The target is a STAS/SEC14 domain-containing protein from Alteromonadaceae.

Target sequence: MTDYQRVHGSVSIELQDRILILHAEGPANADLIQQYQHDVKHYRELLRGKPWGNLVVFYNEPLFPPDARELMYQSIQRSRESGMVAVAVVLSDVNSPLTVRHFWDAIYTHVDMPHDFFDSQDQACEWLKTFL

Starting minibinder sequence: SLLEEVIKALRKEIKGLKKYIKFVKKQIRADRKEIRALRKQLRKAGKKGRKRIRKQLKKVKAKLARYKRFRKGLKRFLQANRAKLRTLEALAQ

All structures and binding effects described here come from computational prediction, and none has been measured.

## Tryptophan at 70

What happens with tryptophan in place of Phe70, on the binder's second helix?

This design and the starting one are about equal as predicted binders, so the start remains the incumbent, the best design so far. Phenylalanine rests against the target's Phe64, Pro65 and Pro66. The larger indole keeps both prolines and reaches target Phe103 but gives up Phe64, which suggests an even trade of nonpolar contacts.

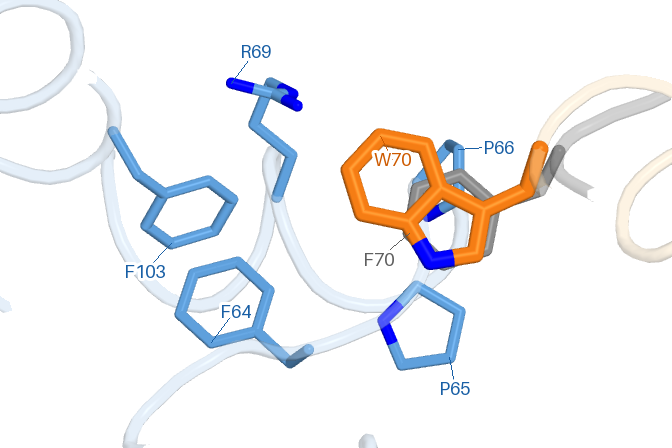
Tryptophan (orange) in place of binder Phe70 (gray), with target Phe64, Pro65, Pro66, Arg69 and Phe103 in blue. Throughout, dashed lines are the polar contacts of just the one model drawn; the text follows the consensus of the predictions, so the two can differ.

## Leucine at 20

How does leucine fare in place of Tyr20, on the binder's first helix?

It makes a poorer predicted binder, and tyrosine stays. Tyr20 lies against the target's Pro27, Glu61 and Leu63 and forms a hydrogen bond with the backbone of Phe64. Leucine has no hydroxyl for such a bond, which may matter in this design, but the mutant cannot be placed reliably on the target and the explanation is tentative.

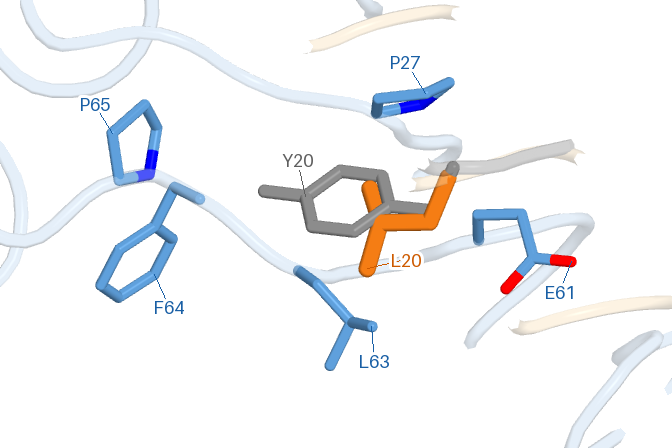
Leucine in place of binder Tyr20, with target Pro27, Glu61, Leu63, Phe64 and Pro65.

## Isoleucine at 33

What comes of putting isoleucine in place of the binder's Lys33?

The result is neither a better nor a poorer predicted binder, and the incumbent stands. This first-helix lysine has no consistent partner on the target, so there may be little to lose. The isoleucine design's position on the target is uncertain, leaving no basis for assigning it new contacts.

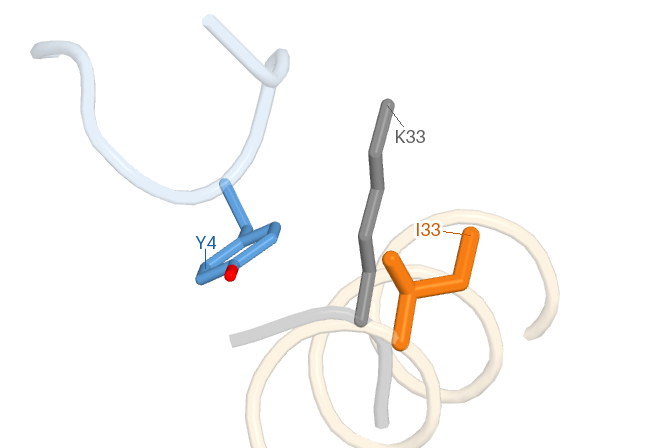
Isoleucine in place of binder Lys33, with target Tyr4.

## Aspartate at 13

What is the effect of aspartate in place of Glu13, on the binder's first helix?

This is a far better predicted binder, and it becomes the incumbent. Glutamate sits against the target's Ser96 and Leu98, with hydrogen bonds to the backbone of Leu98 and Thr99 and to the Thr99 side chain. Aspartate keeps all of these and also fits snugly against Thr99. Elsewhere, binder Leu10 meets target Leu98 and binder Phe77 meets target His102, while binder Glu34 leaves target Tyr4.

A carboxylate is well suited to accepting hydrogen bonds from backbone amides near the start of a helix, as at target Leu98 and Thr99. Being one methylene shorter, aspartate probably makes these bonds with less flexibility to lose and lets neighboring residues come closer.

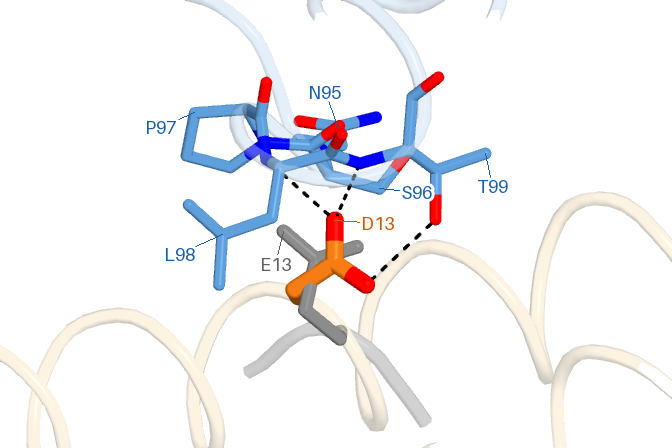
Aspartate in place of binder Glu13, with target Asn95, Ser96, Pro97, Leu98 and Thr99.

## Arginine at 63

How does the new incumbent respond to arginine in place of Lys63?

It is a comparable predicted binder with either residue, so lysine is retained. From the binder's second helix, lysine only grazes target Tyr4. Arginine lies against both Tyr4 and Gln5, and binder Glu34 regains Tyr4. These added contacts near the target's N terminus seem to count for little.

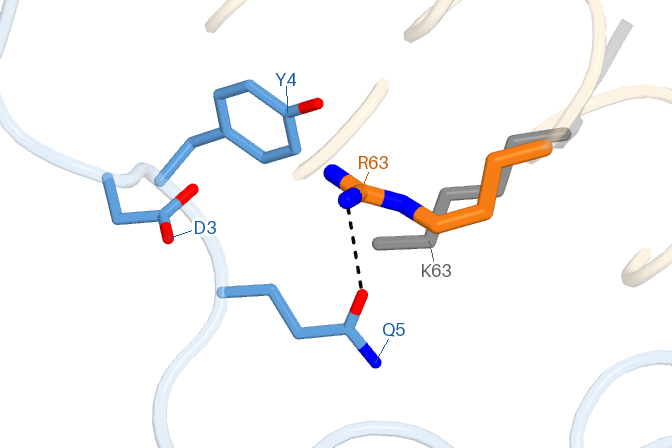
Arginine in place of binder Lys63, with target Asp3, Tyr4 and Gln5.

## Leucine at 20, with Asp13

What does leucine in place of Tyr20 do when the binder carries Asp13?

Here it gives about as good a predicted binder as the incumbent, which keeps its tyrosine. In this background Tyr20 contacts the target's Glu61 and Leu63 without the earlier hydrogen bond. Leucine covers both and adds Pro27. The binder also gains backbone hydrogen bonds linking Asp13 and Leu17 to target Ser96, and its Leu17 settles against target Thr99, while its Phe70 loses target Pro66.

Leucine may be tolerated now because tyrosine is supplying only surface contact, or because Asp13 anchors the helix more firmly. The same mutation can fare differently in different backgrounds.

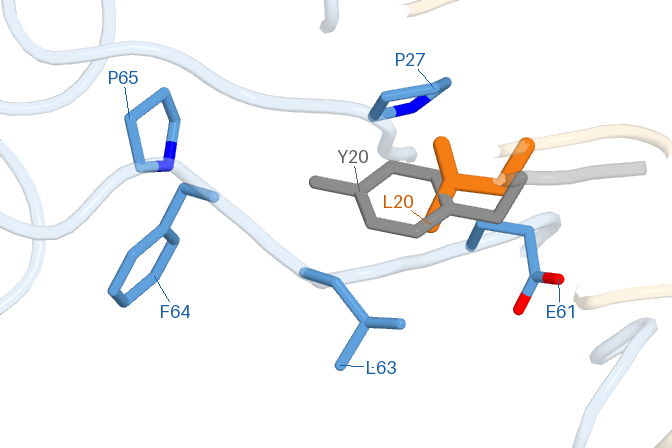
Leucine in place of Tyr20 in the Asp13 binder, with target Pro27, Glu61, Leu63, Phe64 and Pro65.

## Lysine at 66

Where does lysine in place of Arg66, on the binder's second helix, leave the design?

It is essentially unchanged as a predicted binder, and the mutation is not kept. Arg66 forms a salt bridge with target Asp67 in the starting design, but in the incumbent it merely brushes Pro66 and Asp67. Lysine brushes Pro66 alone. Neither long, positive side chain appears to contribute much.

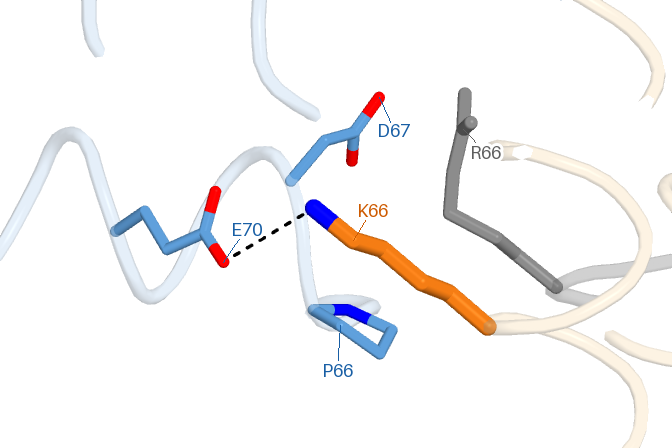
Lysine in place of binder Arg66, with target Pro66, Asp67 and Glu70.

## Tyrosine at 17

What follows from tyrosine in place of the binder's Leu17?

A much poorer predicted binder results, so leucine remains. Leu17, one helical turn from Asp13, makes only light contact with the target's Ser96 and Thr99. No dependable arrangement of the complex emerges with tyrosine. Its bulky ring may crowd the hydrogen bonds next door, though there are no contacts to confirm this.

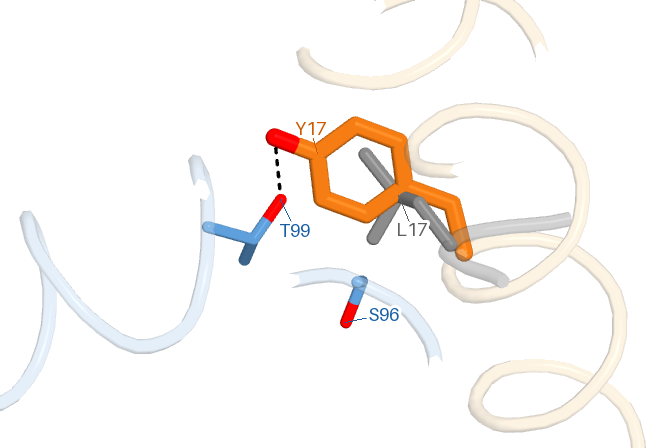
Tyrosine in place of binder Leu17, with target Ser96 and Thr99.

## Serine at 13

How does serine in place of the binder's Asp13 compare?

The serine design is a poorer predicted binder, and aspartate is kept. Serine still touches the target's Ser96 and Leu98 and bonds to the Leu98 backbone, but the packing and hydrogen bonds with Thr99 disappear. A short, neutral hydroxyl apparently cannot serve as many partners as a carboxylate.

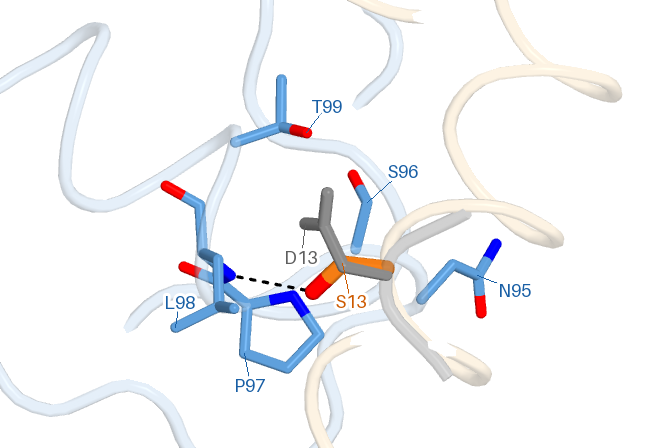
Serine in place of binder Asp13, with target Asn95, Ser96, Pro97, Leu98 and Thr99.

## Methionine at 10

What about methionine in place of Leu10, early in the binder's first helix?

As a predicted binder it is level with the incumbent, and leucine stays. Leucine nestles against target Leu98, whereas methionine only skims it. Binder Lys12 also loses a hydrogen bond to the backbone of target Val94. Both interactions seem dispensable here.

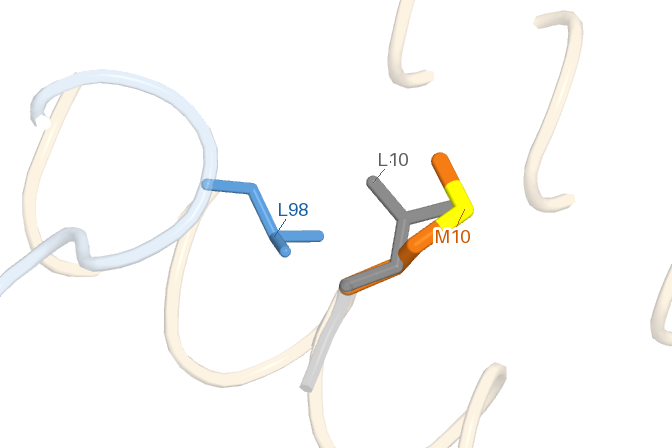
Methionine in place of binder Leu10, with target Leu98.

## Arginine at 34

What does a charge reversal do, with arginine in place of the binder's Glu34?

It yields a similar predicted binder and is not carried forward. In this background neither side chain keeps a lasting contact with the target, which probably explains why the charge at this first-helix position makes little difference.

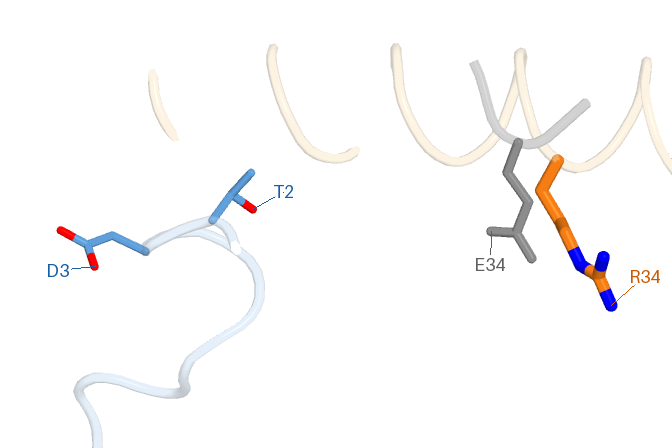
Arginine in place of binder Glu34, with target Thr2 and Asp3.

## Alanine at 66

What happens with alanine in place of the binder's Arg66?

The design is a much better predicted binder and takes over as incumbent, carrying both Asp13 and Ala66. Where arginine only skirts the target's Pro66 and Asp67, alanine's methyl group sits directly against Asp67. Binder Phe70 adds target Phe103 to its partners. Meanwhile, binder Leu10 loosens from target Leu98, and binder Lys12 loses its bond to the target's Val94 backbone.

Since lysine changes little, the likely benefit lies in removing a long, flexible side chain. Alanine favors helices and may let the second helix seat more closely, even though it cannot form a salt bridge.

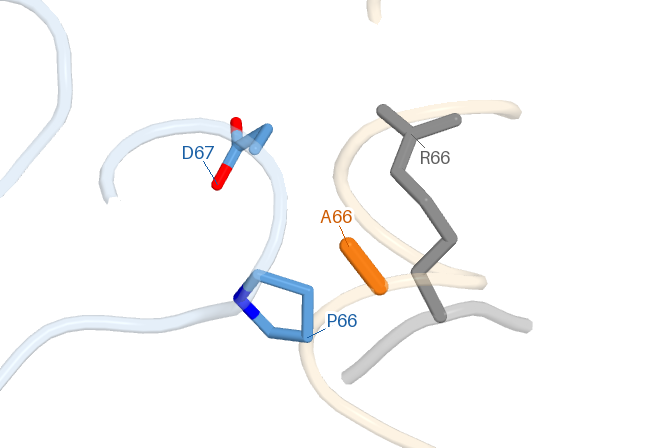
Alanine in place of binder Arg66, with target Pro66 and Asp67.

## Lysine at 23

How does the design fare with lysine in place of Phe23, on the binder's first helix?

It becomes a far poorer predicted binder, so phenylalanine is retained. The ring lies against the target's His8 and Pro27. Lysine abandons both and forms a salt bridge with target Glu61, while binder Leu17 gains a backbone hydrogen bond with target Ser96. These polar gains seem unable to repay the lost aromatic packing, perhaps because charged groups must shed water to pair.

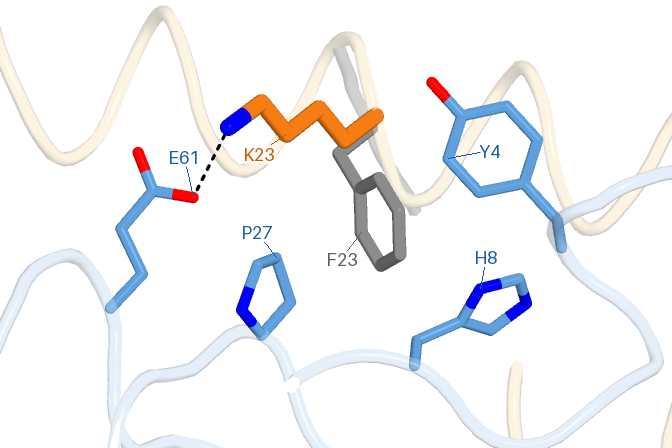
Lysine in place of binder Phe23, with target Tyr4, His8, Pro27 and Glu61.

## Isoleucine at 10

What does isoleucine do in place of the binder's Leu10?

The mutation gives a poorer predicted binder and is set aside. Both isomers make only glancing contact with target Leu98, and binder Ala30 gains a contact with target Tyr4, so the contacts do not explain the decline. Isoleucine branches next to the backbone and may suit this helix less well than leucine or methionine.

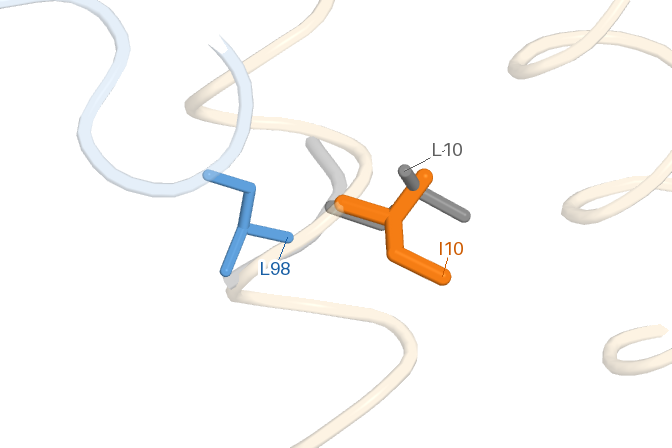
Isoleucine in place of binder Leu10, with target Leu98.

## Arginine at 63, with Ala66

What comes of arginine in place of Lys63 when the binder also carries Ala66?

The two designs are evenly matched as predicted binders, and the incumbent holds. Lysine leans on target Gln5, while arginine leans on target Tyr4 instead. As before, the choice between these positive side chains appears unimportant.

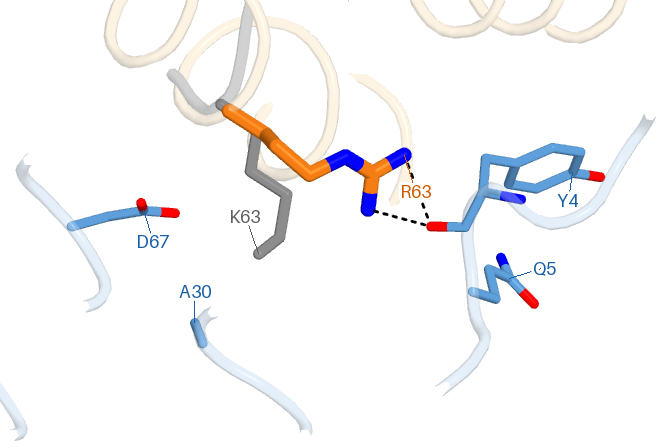
Arginine in place of Lys63 in the Ala66 binder, with target Tyr4, Gln5, Ala30 and Asp67.

## Glycine at 13

What is the result of glycine in place of the binder's Asp13?

This is a far poorer predicted binder, and aspartate stays. Glycine has no side chain to reproduce aspartate's fit against the target's Ser96, Leu98 and Thr99 or its hydrogen bonds to the latter two, and it tends to destabilize helices. The modelled placement is unreliable, so these causes cannot be separated.

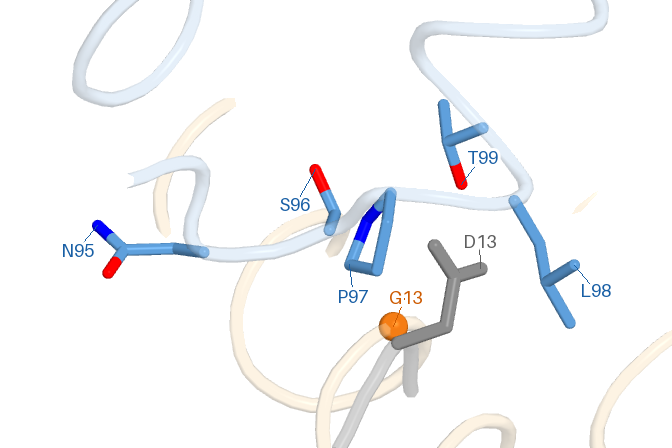
Glycine in place of binder Asp13, with target Asn95, Ser96, Pro97, Leu98 and Thr99.

## What does this target want from a binder?

The best design overall has aspartate in place of Glu13 and alanine in place of Arg66. It is a far better predicted binder than the start, and its interface is modelled with confidence.

Final sequence: SLLEEVIKALRKDIKGLKKYIKFVKKQIRADRKEIRALRKQLRKAGKKGRKRIRKQLKKVKAKLAAYKRFRKGLKRFLQANRAKLRTLEALAQ

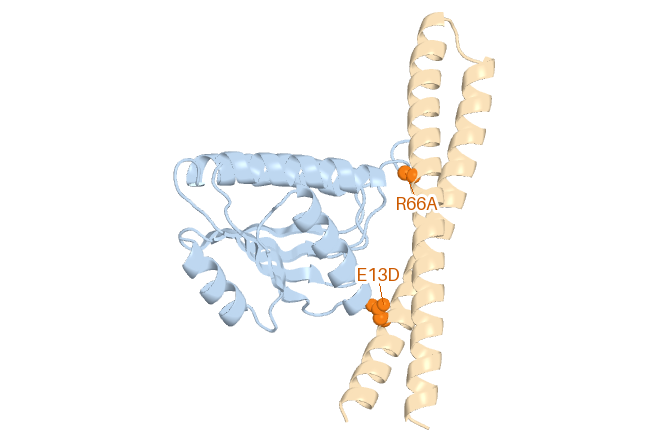
The whole final complex, with the target in pale blue, the binder in pale orange and the side chains that differ from the start as orange spheres.

On the binder's first helix, the predictions favor a short carboxylate at 13, hydrogen-bonded to target Leu98 and Thr99. Aspartate does better there than glutamate, serine or glycine. They also favor phenylalanine over lysine at 23, against target His8 and Pro27. Position 20 covers target Pro27, Glu61 and Leu63, and tyrosine is the safer choice because leucine matches it only with Asp13 present.

On the second helix, they favor a small alanine at 66 beside target Asp67, rather than a long, positive residue. Binder Phe70 covers target Phe64, Pro65, Pro66 and Phe103, and tryptophan does as well in the starting background. Binder Tyr67 meets target Pro65, Phe77 meets target Thr99 and His102, and Lys12 meets target Pro97, but these three binder positions are untested.

The mutations tried at binder positions 33, 34 and 63 make little predicted difference. The predictions argue against a bulky ring at 17, isoleucine at 10, removing the carboxylate at 13, and trading aromatic packing for a salt bridge at 23.